A binder for this site on the DUF7344 domain-containing protein from Haladaptatus faces a mixed surface: a patch of leucine, methionine and valine, bordered by a polar loop, a short strand and many acidic side chains. The chemical problem is to cover the nonpolar patch while leaving the polar groups around it with either water or a partner. All structures and binding outcomes described here are computed, not measured.

Target sequence: MIRNATAPSEPSLDALFEILDNQQRRYTLYLLSEMNGGSTAFSVLVDALSDDLEIPHERLQINLHHRHLPKIADYGLIEFDPQEEIIRYQGNDRLEALLEVCQRREWD

The starting design, an 81-residue minibinder: SRLERGERVLRELAGDDKELVDVVIRAMKRAFHRVERRVDERARRRGLSPRERRREERRGFFNLVSYFASLLLAEKARRRQ

Predicted structure:
């Protein structure tokens, strides 16, 4: 019988702070954690973020698509389908507690 | 405005199907007014601050556009079949 180590189902606290150490990733998670339906289109996310972040739309698209969404997905906090460009929010209780603190001080 | 930006995003996702886009946009505009009324009622009932009201509006609008985008993408996938 072969025993495999179980992959962590939740990121460590250090991993959560690493994810939150970037404004675009924080604002992404503020929006996604407040979704009722659990998923959204990439273009909808980019448009919503461009309202609150003074970053050129094209740069925001590139950074999210190729760097930030994949990084968040690597920790299992979202699922990102780069071909269909659909984002599904997974989250967890510890992340959402940290987001609430950050959001109050940063995003109204 | 948030409504105008939401319309623009949905038009881009819809592509060349003008009838589908117009149906979805009209439905979204009606739903947008319902979201605004519900936020207004909650703000009065709970005494929301201007900051709290803006947060509720952003949340409501983001959820609204996300919902219609999902419906539009599902319909486009169905028509390709």
């Amino acid at each position: 019988m072969i025993r495999n180590a179980t992959a962590p189902s939740e990121p460590s606290l250090d991993a959560l702070f690493e994810i939150l150490d970037n404004q675009q990733r924080r604002y992404t998670l503020y929006l996604l954690s407040e979704m009722n339906g659990g998923s959204t289109a990439f273009s909808v996310l980019v448009d919503a973020l461009s309202d609150d972040l003074e970053i050129p739309h094209e740069r925001l698209q590139i950074n999210l698509h190729h760097r930030h969404l994949p990084k968040i997905a690597d920790y299992g906090l979202i699922e990102f389908d780069p071909q269909e460009e659909i984002i599904r929010y997974q989250g967890n209780d510890r992340l959402e507690a940290l987001l609430e603190v950050c959001q109050r001080r940063e995003w109204d | 405005s948030r409504l105008e930006r939401g319309e623009r995003v949905l038009r881009e996702l819809a592509g060349d199907d003008k009838e589908l886009v117009d149906v979805v946009i009209r439905a979204m505009k009606r739903a947008f007014h319902r979201v605004e009324r519900r936020v207004d009622e909650r703000a009065r009932r709970r005494g929301l601050s201007p900051r709290e009201r803006r947060r509720e509006e952003r949340r409501g609008f983001f959820n609204l556009v996300s919902y219609f985008a999902s419906l539009l993408l599902a319909e486009k996938a169905r028509r390709r079949q």

The binder meets the target mainly through helix 3. Its F62 lies against target L31, M35, T40, V44 and A48, while its N63 and S66 hydrogen-bond to the target's backbone and to T40, respectively. From helix 1, binder R5, V9 and L13 reach the target between A41 and D51. Each variant is made from the template, meaning the best design so far.

The S66L variant is set against the template, and its predicted binding is far weaker. Binder S66 in helix 3 rests on target T40 and hydrogen-bonds to it. Leucine has no hydroxyl and needs more room, so a lost bond and crowding are both plausible causes. The variant cannot be placed reliably on the target, which leaves its contacts unknown. Serine stays.

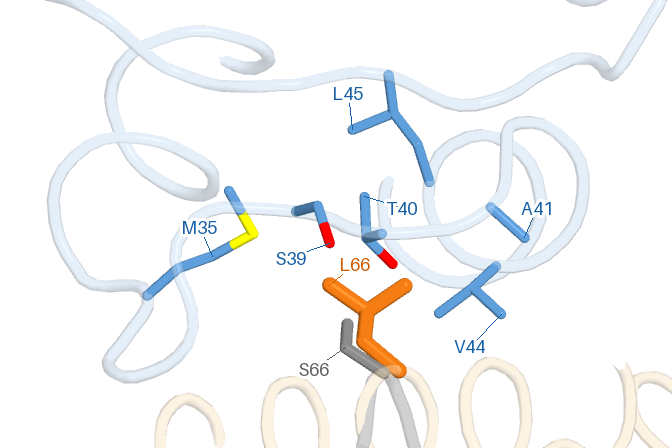
S66L laid onto the earlier design's pose, with the old side chain in gray, the new one in orange and target residues, including M35, T40 and V44, in blue. Here and below, any dashes link polar atoms that lie close in one sampled model; the text counts only contacts that most of the models share.

The predicted effect of R51K with R54Q is detrimental. In helix 3, binder R51 touches target D108 and hydrogen-bonds to its backbone, whereas K51 finds no lasting partner. Position 54 has none with either side chain. Binder R5 also stops packing against target D47, and binder R58 against target W107. Lysine's shorter reach may be responsible, but the changes are not tested separately, and neither is kept.

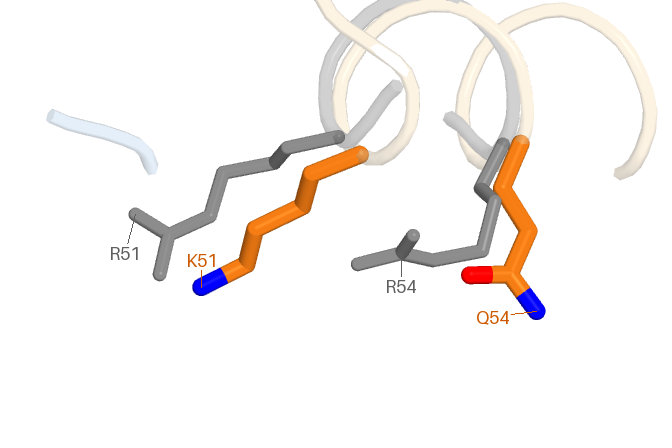
R51K and R54Q, with the old binder laid onto the new pose and no target residue near enough to draw.

For L71Q, the predicted outcome is a large gain of affinity. Neither leucine nor glutamine at this helix 3 position holds a contact with the target, and the only difference noted elsewhere is that binder R5 no longer packs against target D47. The contacts do not explain the gain. A polar side chain here might alter how the binder's own helices settle, though that is conjecture. This variant becomes the template.

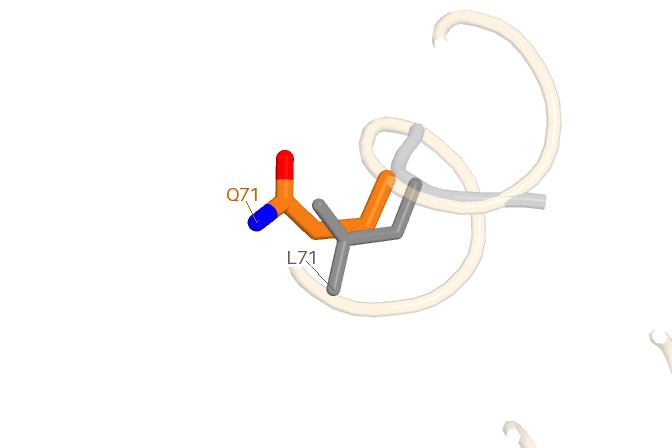
L71Q on the binder, with no target residue within drawing range.

R59I and S70V together are expected to leave the binder holding the target more tightly. Both lie in helix 3. Binder R59 touches target E34 and hydrogen-bonds to N36; isoleucine gives up that bond and lies against E34 and W107. Binder S70 only grazes target S39 and T40, while valine settles onto both. Nearby, binder R55 trades a salt bridge with target E100 for contact with W107, and binder R58 leaves W107 for a salt bridge with target D52 and a hydrogen bond to the D108 backbone. Better nonpolar packing is a reasonable explanation, although neither change can take the credit alone. Both join L71Q in the template.

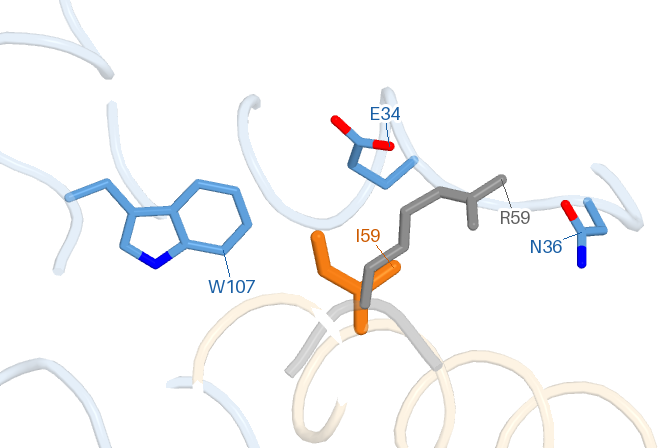
R59I beside target E34, N36 and W107.

The variant carrying R55H and F62V shows reduced binding in the prediction. Binder F62 spans target L31, M35, T40, V44, L45 and A48, but valine reaches only L31 and M35. Earlier in helix 3, histidine keeps the contact of R55 with target W107, loses D108 and hydrogen-bonds to E34. Binder V9 also comes away from target S43 and V44, while binder R51 and R58 find new partners. An underfilled nonpolar patch is the likeliest cause, though R55H may contribute. The template is unchanged.

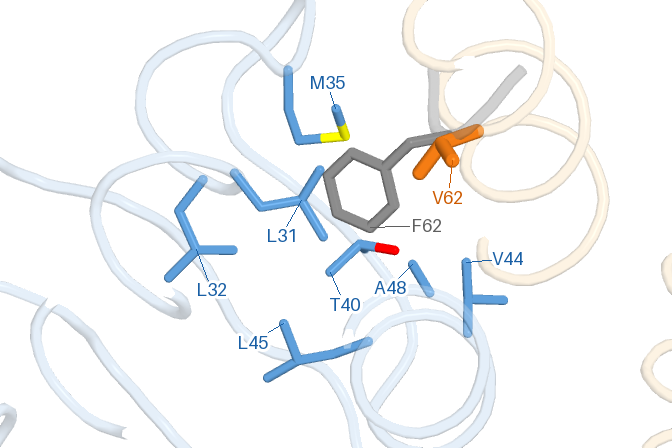
F62V among target residues including L31, M35, T40, V44, L45 and A48.

Compared with the template, the S66A variant is computed to bind less well. Alanine still touches target T40 but cannot hydrogen-bond to it. Because this change removes the hydroxyl without adding bulk, it suggests that the bond itself is useful, and that crowding need not be the whole explanation for S66L. Serine is retained.

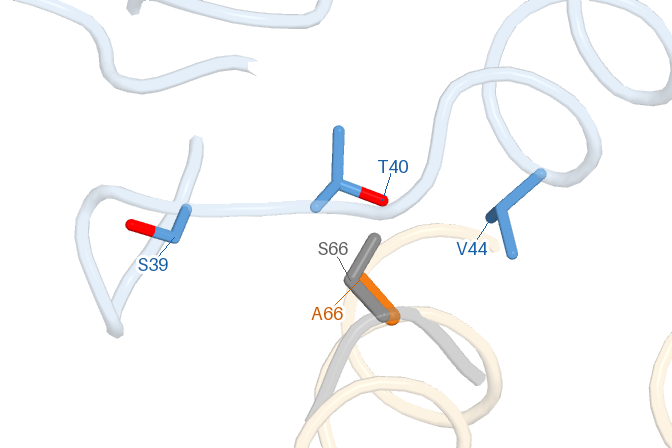
S66A next to target S39, T40 and V44.

The modelled effect of R45A on binding is neutral. This position belongs to binder helix 2, and neither arginine nor alanine engages the target steadily. A positive charge away from the interface seems to add little here, even against an acidic target. The change is not carried forward.

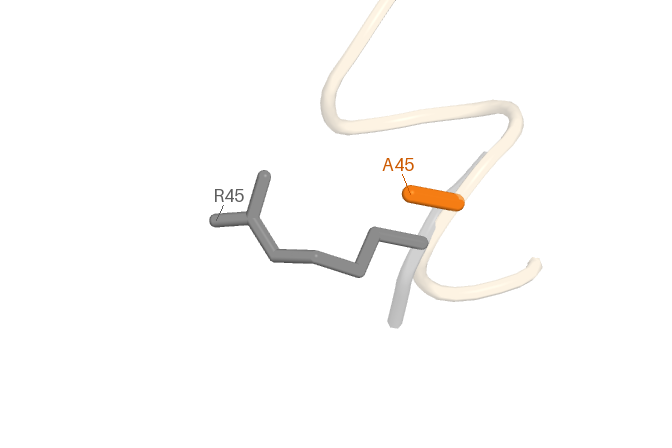
R45A on the binder, with no target residue close enough to appear.

For R55L, the prediction is essentially no change in affinity. Binder R55 lies against target W107 and D108, and leucine keeps only W107. Elsewhere, binder R5 gains a hydrogen bond to target S50. Leucine can probably stand in for the hydrocarbon stem of arginine against the tryptophan ring, so the charge appears dispensable. The template keeps R55.

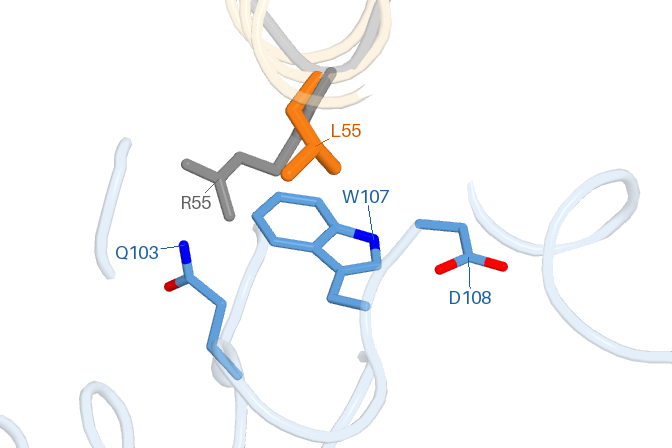
R55L near target Q103, W107 and D108.

V70L is expected to leave the binder holding the target about as tightly as before. Leucine covers target S39 and T40 just as valine does, while binder L73 loses its contact with target I86. This part of the target's strand seems to accept either aliphatic side chain, with no net return on the extra carbon. Valine stays.

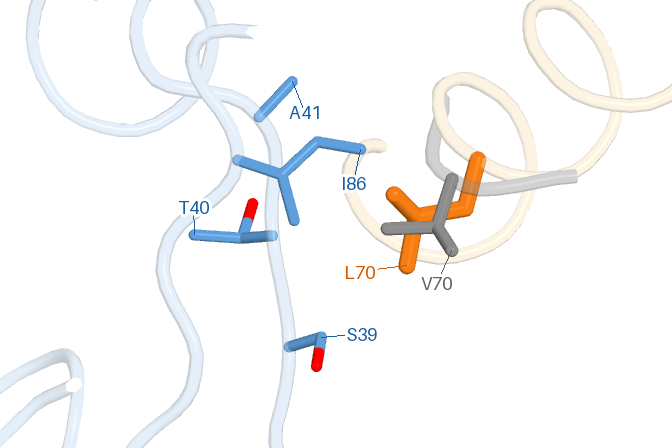
V70L with target S39, T40, A41 and I86.

The variant combining V9I and F62M shows greatly reduced predicted binding. In helix 1, binder V9 touches target S43, V44 and D47, whereas isoleucine meets only D47. At binder position 62, methionine retains target L31, M35, V44 and A48 but misses T40 and L45. The disturbance spreads along helix 3: binder R58 and N63 lose their hydrogen bonds to the backbone of target D108 and E34, respectively, binder I59 exchanges target W107 for M35, and binder S66 gains a bond to the backbone of target A41. A flexible chain in place of a flat ring, together with extra bulk in helix 1, may shift how the binder sits. Their shares of the loss cannot be separated, and both changes are dropped.

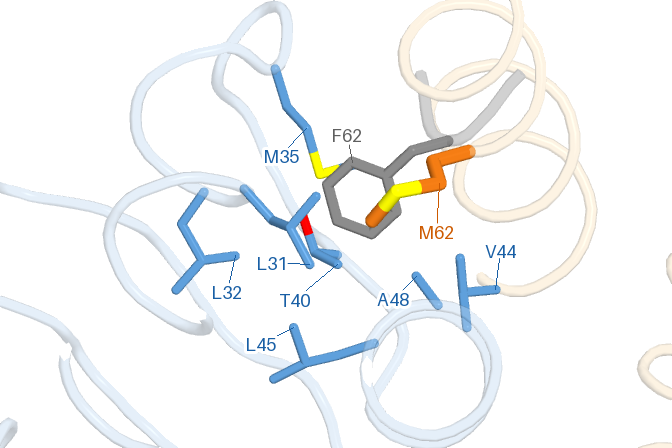
F62M among target residues including L31, M35, T40, V44 and L45.

Set against the template, the R8S variant is about equal in computed binding. Although it neighbors V9 in binder helix 1, position 8 makes no persistent contact with the target as arginine or serine, which probably explains the tolerance. The template stands.

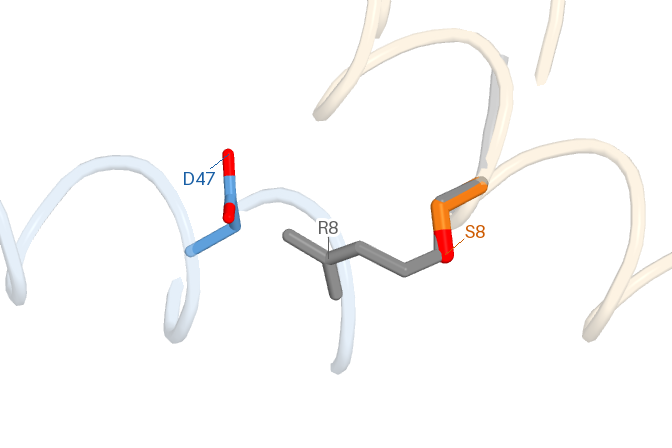
R8S with target D47.

The predicted effect of R8V is neutral. Valine also stays clear of steady contact with the target. Charged, small polar and branched nonpolar side chains thus fare alike at binder position 8, suggesting that the interface asks little of it. The change is not adopted.

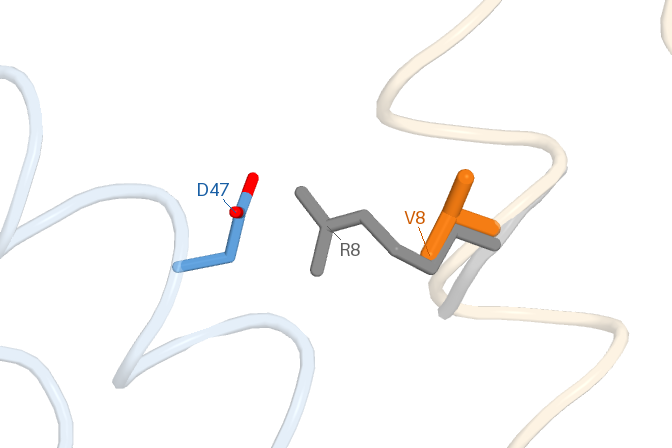
R8V with target D47.

For N63Y, the predicted outcome is a loss of affinity. Binder N63 in helix 3 hydrogen-bonds to the backbone of target E34 and N36 and rests against M35 and N36. Tyrosine keeps only the M35 contact. Binder R58 also loses its bond to the backbone of target D108, while binder R5 gains one to target S50. A compact amide can both donate and accept hydrogen bonds, which likely suits the exposed backbone where the target's helix turns into a loop. Asparagine is retained.

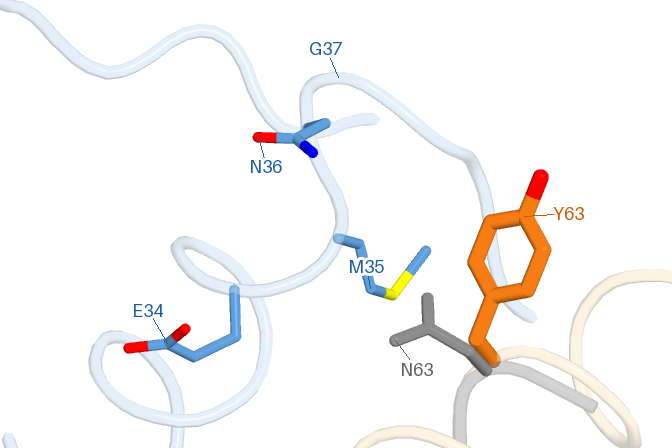
N63Y beside target E34, M35, N36 and G37.

By the prediction, R58Y leaves binding about as tight as it was. Binder R58 in helix 3 forms a salt bridge with target D52 and a hydrogen bond to the D108 backbone. Tyrosine instead lies against target L31, A48, D52 and W107 and bonds to the A48 backbone. Aromatic packing and a new hydrogen bond appear to repay what the arginine supplied, with nothing to spare. The template keeps R58.

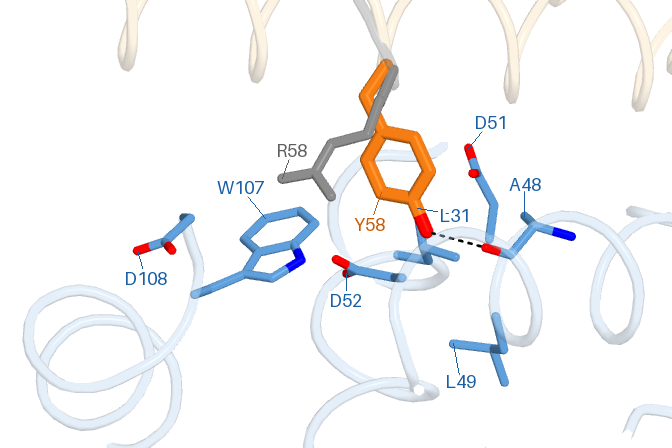
R58Y among target residues including L31, A48, D52, W107 and D108.

The R55K variant shows essentially unchanged binding in the model. Lysine preserves the contacts with target W107 and D108 and adds hydrogen bonds to Q103 and the W107 backbone. Such bonds may gain little over those the same groups make with water. As with leucine, contact with W107 persists and the outcome holds steady. The change is not taken up.

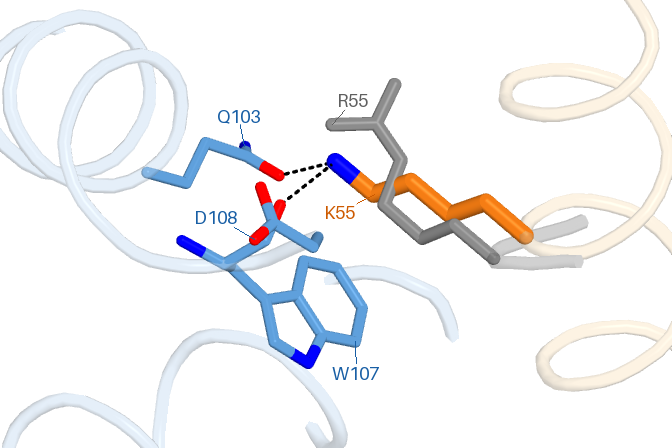
R55K near target Q103, W107 and D108.

The S66M variant is compared with the template, and its predicted binding is far weaker. Methionine cannot reproduce the hydroxyl bond from binder S66 to target T40, and no dependable arrangement of the complex emerges. Alanine is harmful here, and leucine and methionine much more so, which suggests that the position needs both a hydrogen-bonding group and a small size. Serine stays.

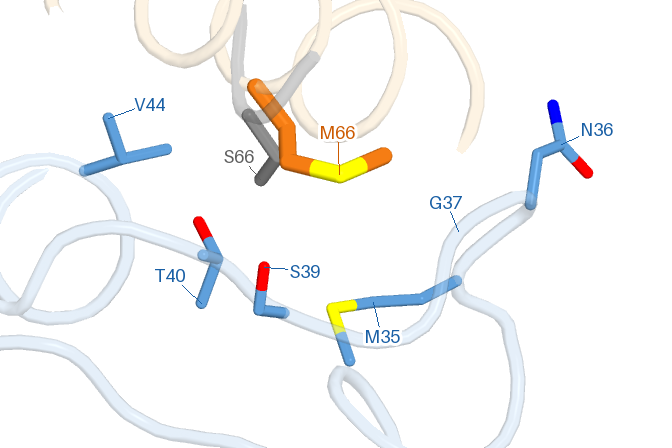
S66M with target residues including M35, S39, T40 and V44.

The best design overall carries R59I, S70V and L71Q. It is predicted to bind far better than the starting design, and its interface is modelled with confidence.

Final sequence: SRLERGERVLRELAGDDKELVDVVIRAMKRAFHRVERRVDERARRRGLSPRERRREERIGFFNLVSYFAVQLLAEKARRRQ

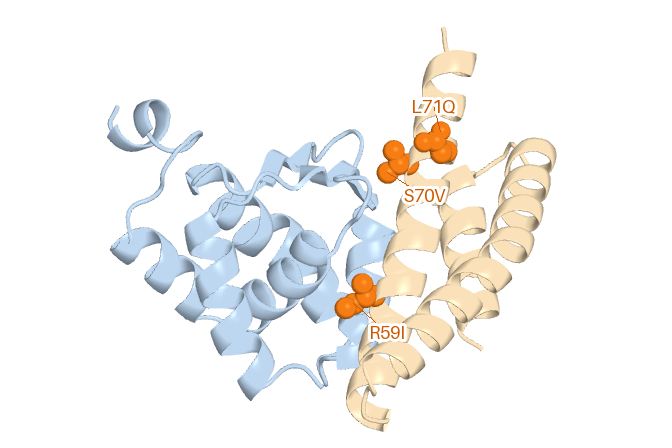
The whole final complex, with the target in pale blue, the binder in pale orange and the side chains that differ from the start as orange spheres.

For this target, the predictions favor a helix that presents a broad nonpolar side chain next to compact polar ones. Binder F62 covers the patch around target L31, M35 and V44, with V9 and V65 alongside. Asparagine at binder position 63 pairs with the backbone of target E34 and N36, and serine at 66 bonds to target T40. On either side, isoleucine at 59 and valine at 70 are favored as a pair, with leucine an equal option at 70. Glutamine at 71 brings the largest predicted gain for reasons the contacts do not reveal, so positions outside the interface also deserve attention.

Around the acidic rim, binder R5, R51 and R58 supply salt bridges, although 58 accepts tyrosine and neighboring 55 accepts leucine or lysine against target W107. Binder positions 8 and 45 are indifferent to the changes tried. The predictions argue most clearly against adding bulk or removing the hydroxyl at 66, and against tyrosine at 63. They also favor keeping F62, V9 and R51, with the caution that each is replaced only alongside another change.